Substitutions in a minibinder against a Nitrosopumilus output domain

This site asks a binder to cover hydrophobic side chains while accommodating the charged groups beside them, which are costly to strip of water. It is a mostly helical surface on the Nitrosopumilus output domain-containing protein from Nitrososphaerota.

Target sequence: MNITESEAPYEVTAKTCGSKENGRKVIYSFVESFHNLSKDKNDIIISEIHACDRLKKYAIDDLDREVIESEITDLKMALDLLT

Starting 94-residue minibinder: NKHKASEDEEAKLFNKIKILLRKIRSLLVKLIEAAKKGNKKEFRKVKKRIKKLIKELKNAAKELKKLSPEFKIIGPFLERFLDIIERLINFIRQ

A model of the two together, with the target as the first chain:
């Protein structure tokens, strides 16, 4: 089951997409006026982690919860490797 | 014994991956500096170099999976990490 968080004033939002048969993943979207020119690479990854943390609150099946938690783990490890 | 040549190739691929990851880290700093300065030519040049290194890393990871059963766990993580990096550089605007 694909989910998305409720509308909020956040620059980055996350949702799950895909199917049980084809595999699920997390994808991101951002506000059109969002500019990354003044942001550190760390800030972008941190915002994605926070979006996944918010999205996890809406997960009702284990497949979505697992893919979201896996994404958070991957993002945290990527942040460590980049800093 | 029959894996000795494979172990030498594994070590070479691990070293290549490590070197390429360090290059990507350095180029990410340059990409952000070019974006802050508004240097569109340098930004595109650095972004292309990062994408090239991502492809090289993905190829190295695929080769390492063939040679090392233990790398079957680590390889998919490296590929996901590189997808995160590619998303990051596409997210940064000039």
């Amino acid at each position: 089951m694909n989910i998305t968080e409720s509308e909020a004033p956040y620059e980055v939002t996350a949702k799950t997409c895909g199917s049980k048969e084809n595999g699920r993943k997390v994808i991101y979207s951002f506000v059109e006026s969002f500019h990354n020119l003044s942001k550190d690479k760390n800030d972008i990854i941190i915002s994605e982690i926070h979006a996944c943390d918010r999205l996890k609150k809406y997960a009702i099946d284990d497949l979505d919860r697992e893919v979201i938690e896996s994404e958070i783990t991957d993002l945290k490890m990527a942040l460590d490797l980049l800093t | 014994n029959k894996h000795k040549a494979s172990e030498d190739e594994e070590a070479k691929l691990f070293n290549k991956i490590k070197i390429l990851l360090r290059k990507i880290r350095s180029l990410l700093v340059k990409l952000i500096e070019a974006a802050k300065k508004g240097n569109k030519k340098e930004f595109r040049k650095v972004k292309k170099r990062i994408k090239k290194l991502i492809k090289e890393l993905k190829n190295a990871a695929k080769e390492l999976k063939k040679l090392s059963p233990e790398f079957k766990i680590i390889g998919p993580f490296l590929e996901r990490f590189l997808d995160i990096i590619e998303r990051l550089i596409n997210f940064i605007r000039q």

All structures and binding changes here come from computational prediction, not laboratory measurement. The binder meets the target through its first and third helices. Each step modifies the template, meaning the best design so far, and substitutions are always in the binder.

Step 1 puts glutamate in place of Leu28, asparagine in place of Ile32 and serine in place of Phe77. In the first helix, Leu28 touches target Lys41 and Ile32 touches target Asp40 and Lys41; in the third, Phe77 meets target Met77. For predicted binding, the combination is detrimental. No reliable placement emerges, perhaps because nonpolar contact is sacrificed on both helices.

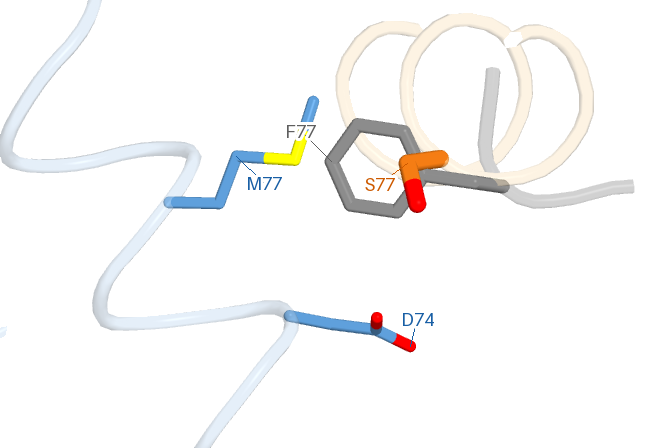
Serine in place of Phe77 near target Asp74 and Met77, with the old side chain gray, the new one orange and target residues blue. These views use one predicted model apiece and draw its polar contacts as dashes; some don't hold up in repeat predictions, and the text doesn't count them.

Step 2 puts leucine in place of Ile32, phenylalanine in place of Ala35 and glutamate in place of Arg87. Ile32 touches target Asp40 and Lys41, Ala35 has no steady partner, and third-helix Arg87 lies against target Tyr28 while pairing with Glu48 and Glu71. Modelled binding worsens. The complex is uncertain, but repulsion between glutamates may contribute.

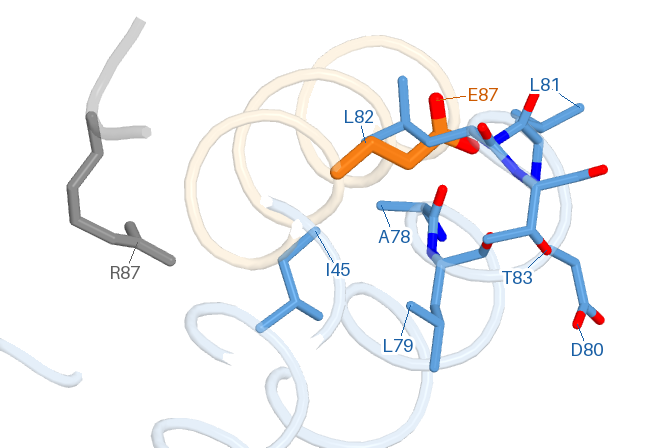
Glutamate in place of Arg87, overlaid on the template's pose, with target residues including Ile45, Ala78 and Leu82.

Step 3 puts tyrosine in place of Arg80, a third-helix residue salt-bridged to target Asp74. The substitution is predicted to harm binding. The variant has no dependable pose; losing the charge pair is a likely cause, since tyrosine is neutral.

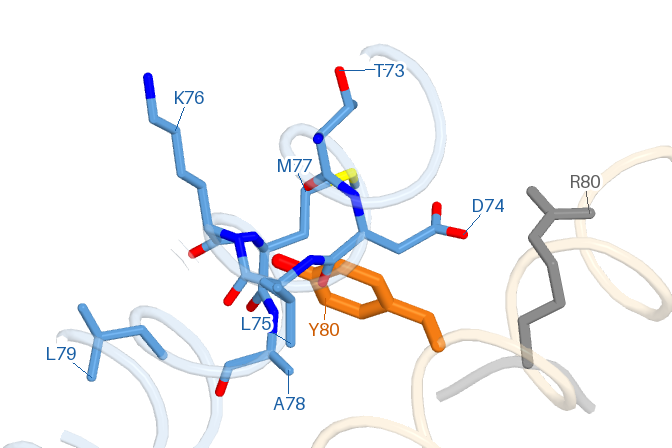
Tyrosine in place of Arg80, overlaid on the template's pose, with target residues including Asp74, Met77 and Ala78.

Step 4 puts valine in place of Phe91, which meets target Phe30, Phe34 and Ile44 from the end of the third helix. For computed binding, this is beneficial. Valine keeps those partners and adds a backbone hydrogen bond to target His35, suggesting that a smaller side chain lets the main chain approach. This variant becomes the template.

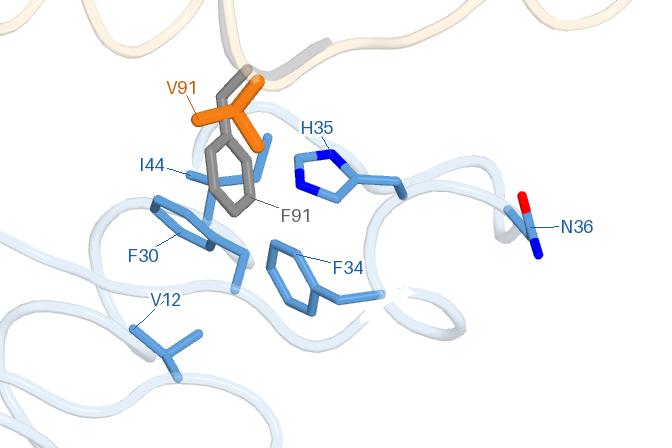
Valine in place of Phe91, with target Phe30, Phe34, His35 and Ile44.

Step 5 puts valine in place of Phe81, a third-helix residue resting on target Ala78, Leu81 and Leu82. Predicted binding holds. Valine touches target Met77 and Ala78, so one set of nonpolar contacts apparently compensates for another. The template keeps phenylalanine.

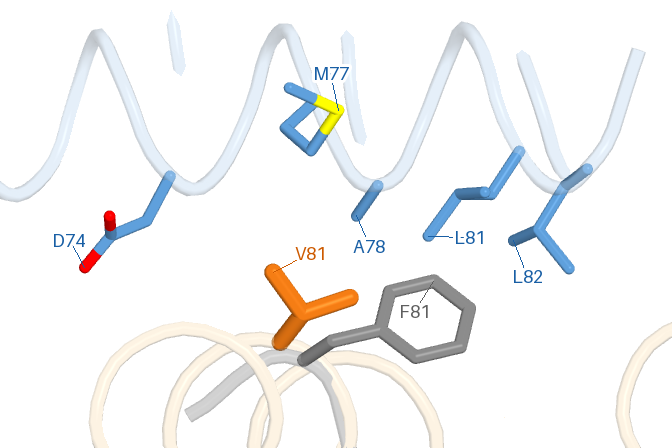
Valine in place of Phe81, with target Met77, Ala78, Leu81 and Leu82.

Step 6 puts isoleucine in place of Glu10, which has no steady target contact, and alanine in place of Val91, which engages target Phe30, Phe34, His35 and Ile44. The pair is predicted to harm binding. Ile10 finds no partner, Ala91 loses target Phe34 and the His35 hydrogen bond, and binder Ile32 leaves target Lys41. Alanine may be too small, though its effect is not isolated.

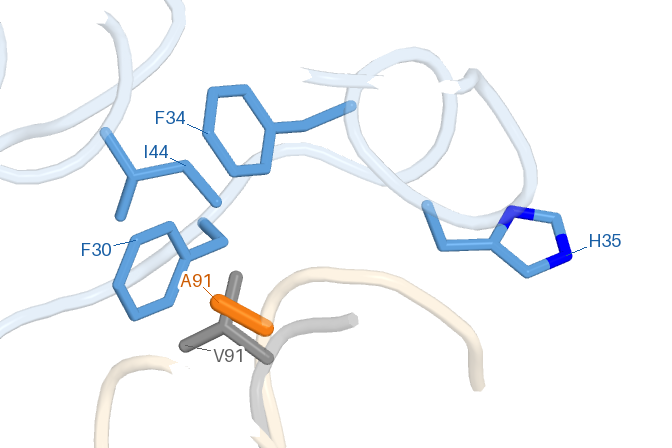
Alanine in place of Val91, with target Phe30, Phe34, His35 and Ile44.

Step 7 puts asparagine in place of Ile84, which sits in the third helix against target Asp74, Leu75 and Ala78. For predicted binding, this is strongly detrimental. No trustworthy complex results. The side chains are roughly similar in size, so burying a polar amide is the probable cost.

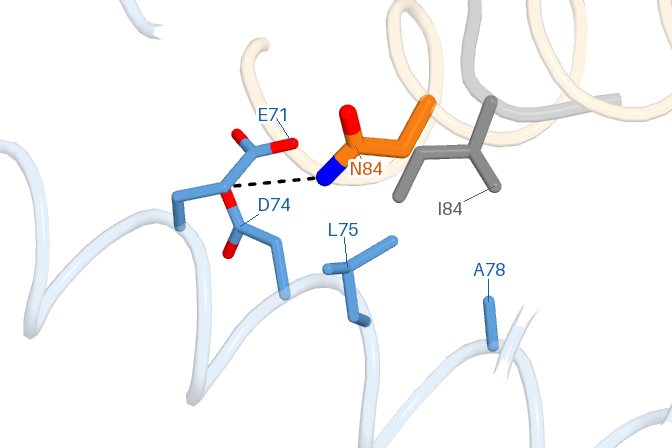
Asparagine in place of Ile84, with target Glu71, Asp74, Leu75 and Ala78.

Step 8 puts tyrosine in place of Leu88, tryptophan in place of Val91 and serine in place of Arg93. Leu88 touches target Lys41 and Ile44, Val91 occupies the patch around target Phe34, and Arg93, in the terminal loop, pairs with target Glu32 and touches His35. Computed binding worsens sharply, leaving the pose unresolved. Crowding by the rings and loss of the salt bridge could both matter.

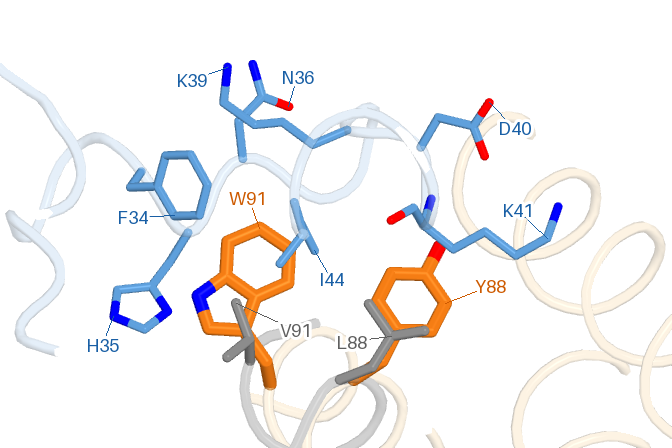
Tryptophan in place of Val91 and tyrosine in place of Leu88, with target Phe34, His35, Lys41 and Ile44.

Step 9 puts glutamine in place of Phe81, which covers target Ala78, Leu81 and Leu82. The predicted harm to binding is large, and the binder cannot be placed reliably. Since the smaller valine is tolerated here, polarity is a likelier explanation than loss of the ring.

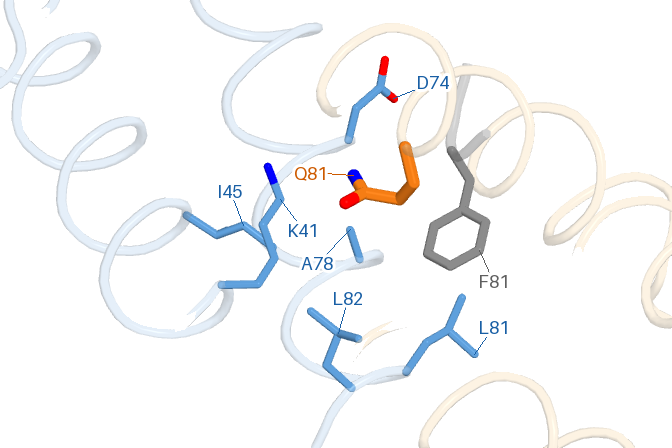
Glutamine in place of Phe81, with target Ala78, Leu81 and Leu82.

Step 10 puts glutamine in place of Arg25, methionine in place of Phe77 and leucine in place of Phe81. First-helix Arg25 touches target Leu82, while the phenylalanines together cover target Met77, Ala78, Leu81 and Leu82. For modelled binding, the set is neutral. Glutamine hydrogen-bonds to the backbone of target Leu82, methionine meets target Met77, and leucine meets target Ala78 and Leu81, while binder Ile32 loses target Lys41. Gains and losses seem to balance, and the template stays.

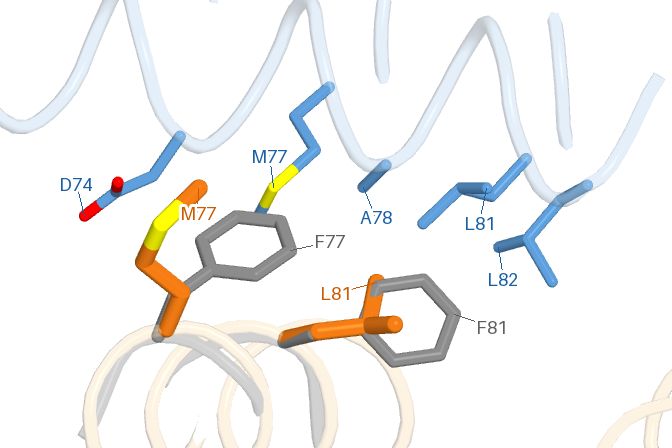
Leucine in place of Phe81 and methionine in place of Phe77, with target Met77, Ala78, Leu81 and Leu82.

Step 11 puts threonine in place of Ile32, which touches target Asp40 and Lys41, and arginine in place of Lys36, which touches target Ser38. Predicted binding improves. Thr32 retains target Asp40, Arg36 hydrogen-bonds to the backbone of target Ser38, and binder Leu88 gains target Ile45. This polar target loop plausibly suits hydrogen-bonding partners, though neither substitution can be credited alone. Both enter the template.

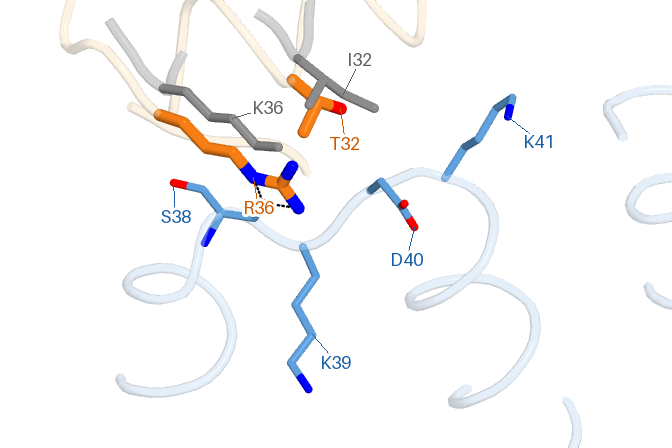
Threonine in place of Ile32 and arginine in place of Lys36, with target Ser38 through Lys41.

Step 12 puts phenylalanine in place of Arg25, which in this template touches target Leu82 and hydrogen-bonds to the backbone of target Leu81. This is predicted to be very harmful to binding. The ring keeps only Leu82, binder Leu28 loses target Lys41 and Leu82, and binder Arg36 loses its bond to target Ser38. Rigid bulk may displace the first helix.

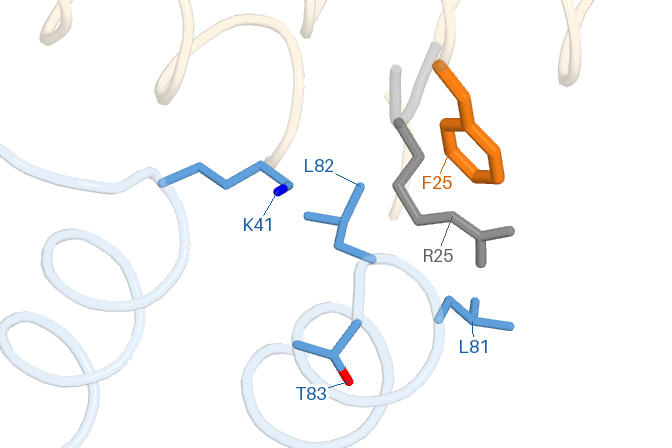
Phenylalanine in place of Arg25, with target Lys41, Leu81, Leu82 and Thr83.

Step 13 puts tyrosine in place of Arg87, the partner of target Tyr28, Glu48 and Glu71. For computed binding, this is severely detrimental. No convincing pose is found. Tyrosine cannot form the salt bridges, so this result, like the earlier one involving glutamate, suggests a need for positive charge.

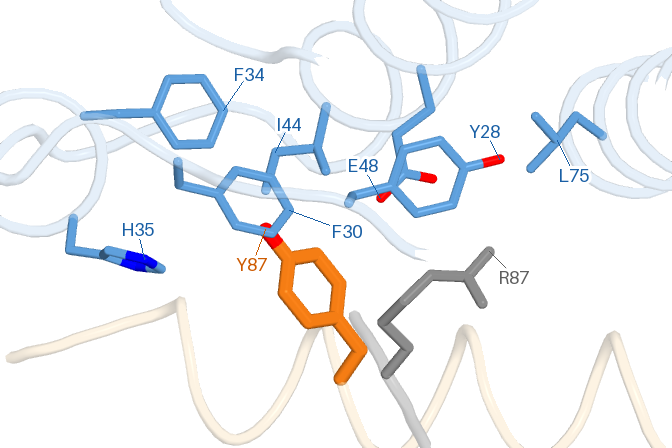
Tyrosine in place of Arg87, with target Tyr28, Phe30, Ile44 and Glu48.

Step 14 puts leucine in place of Arg36, which bonds to the backbone of target Ser38, and tryptophan in place of Phe77, which touches target Met77 and Leu81. Modelled binding worsens. Tryptophan keeps the same partners, while leucine rests against Ser38 without a hydrogen bond. Either the missing bond or the larger ring could be responsible.

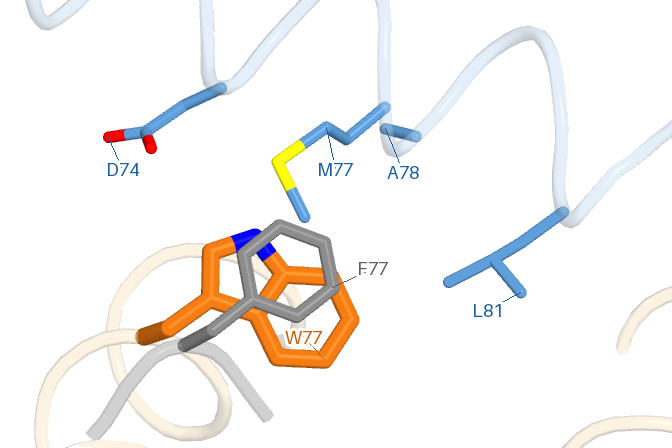
Tryptophan in place of Phe77, with target Asp74, Met77, Ala78 and Leu81.

Step 15 puts alanine in place of Arg25, which contacts target Leu82 and the backbone of Leu81. The substitution is predicted to benefit binding. Alanine keeps Leu82 and gives up the hydrogen bond, while binder Thr32 gains one to the backbone of target Lys39. A small residue may let the helix settle where flexible arginine and glutamine are tolerated and rigid phenylalanine is not. Ala25 joins the template.

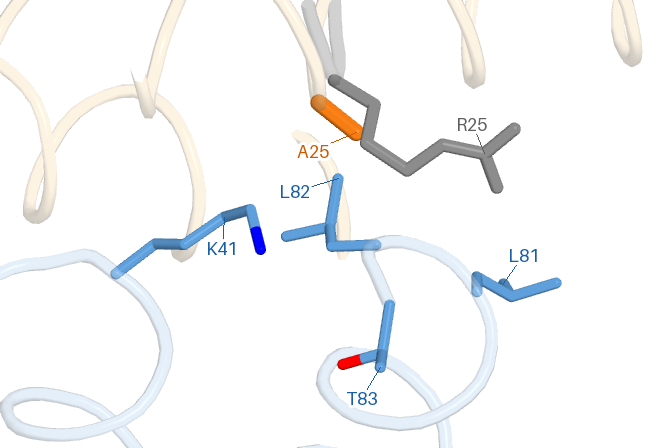
Alanine in place of Arg25, with target Lys41, Leu81, Leu82 and Thr83.

Step 16 puts arginine in place of Asn15 and valine in place of Ile17, first-helix positions without steady target contacts. For predicted binding, the pair is neutral. Neither new residue engages the target, which probably explains the result, and neither is kept.

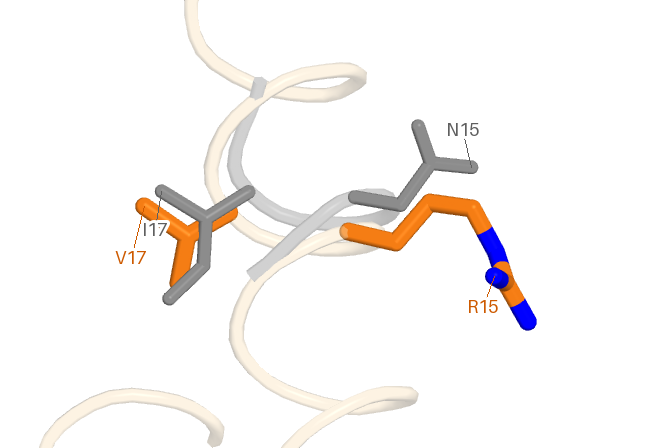
Arginine in place of Asn15 and valine in place of Ile17, with no target residue near enough to draw.

Step 17 puts aspartate in place of Val29, lysine in place of Ala35 and arginine in place of Lys48. Val29 only grazes target Lys41, Ala35 brushes target Ser38, and second-helix Lys48 has no steady target partner. Computed binding improves. Asp29 forms a salt bridge with target Lys41, and Lys35 touches target Ser38 and hydrogen-bonds to the backbone of target His35. Arg48 remains unengaged, while binder Arg36 and Ile85 gain packing against target Ser38 and Leu82, respectively. The new polar pairings probably help, though none is tested alone. The template takes all three substitutions.

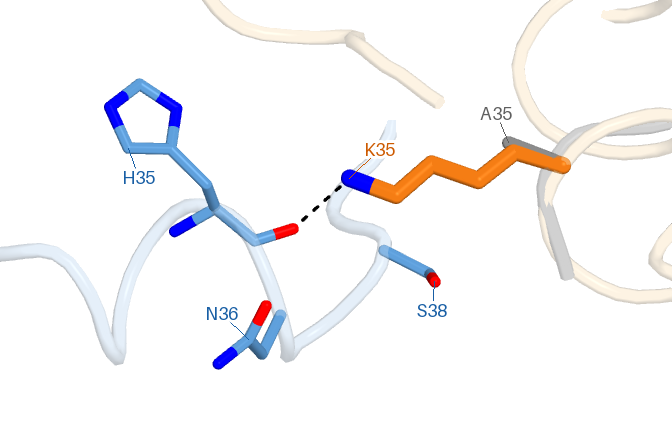
Lysine in place of Ala35, with target His35, Asn36 and Ser38.

Step 18 puts tyrosine in place of Phe77, valine in place of Phe81 and phenylalanine in place of Leu88. The original phenylalanines together cover target Asp74, Met77, Ala78, Leu81 and Leu82, and Leu88 touches target Lys41, Ile44 and Ile45. The set is predicted to harm binding greatly. Tyr77 keeps only target Met77, Val81 loses target Leu82, and Phe88 trades target Ile45 for Asp40. Binder Ile84 gains target Ile45, but binder Val91 and Ile92 both lose target Ile44. Valine alone is tolerated in an earlier template, so suspicion falls on the other substitutions, perhaps through crowding at position 88.

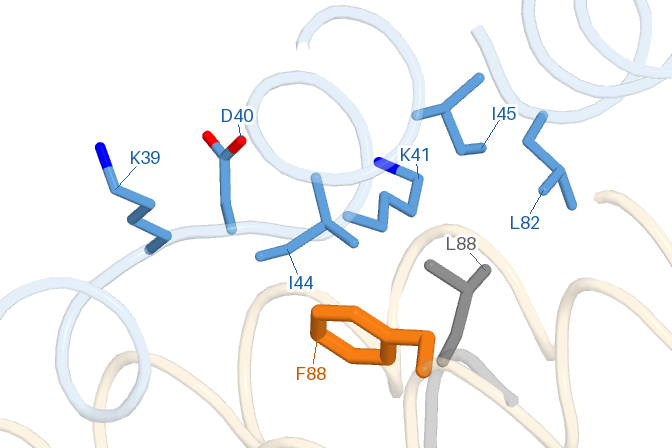
Phenylalanine in place of Leu88, with target Asp40, Lys41, Ile44 and Ile45.

The best design overall is the template from step 17, carrying Ala25, Asp29, Thr32, Lys35, Arg36, Arg48 and Val91. Its interface is modelled with confidence, and its predicted binding is far better than that of the start.

Final sequence: NKHKASEDEEAKLFNKIKILLRKIASLLDKLTEAKRKGNKKEFRKVKRRIKKLIKELKNAAKELKKLSPEFKIIGPFLERFLDIIERLINVIRQ

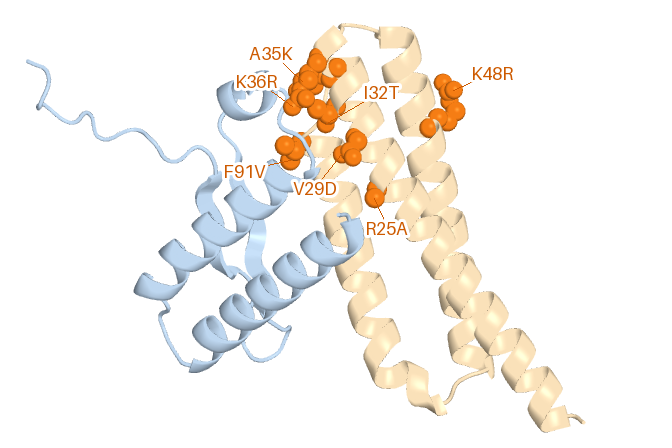
The whole final complex, with the target pale blue, the binder pale orange and side chains that differ from the start as orange spheres.

The predictions favor a nonpolar face on the binder's third helix. Phe77, Phe81, Ile84 and Ile85 cover the target helix from Asp74 to Leu82, while Leu88 and Val91 gather around target Ile44. Binder position 81 accepts smaller hydrophobic residues, and position 91 fares best with valine among those tried. Positive charges border this face, with Arg80 facing target Asp74, Arg87 facing target Glu48 and Glu71, and Arg93 facing target Glu32.

On the first helix, the predictions favor a small residue at 25 and, as tested in groups, an acid at 29 opposite target Lys41 and hydrogen-bond donors at 32, 35 and 36 for the target backbone from His35 to Lys39. They argue against polar amides at binder positions 81 and 84, loss of positive charge at 80 or 87, and a bulky ring at 25. Aromatic residues at 88 also look unfavorable, although that evidence comes only from combined substitutions.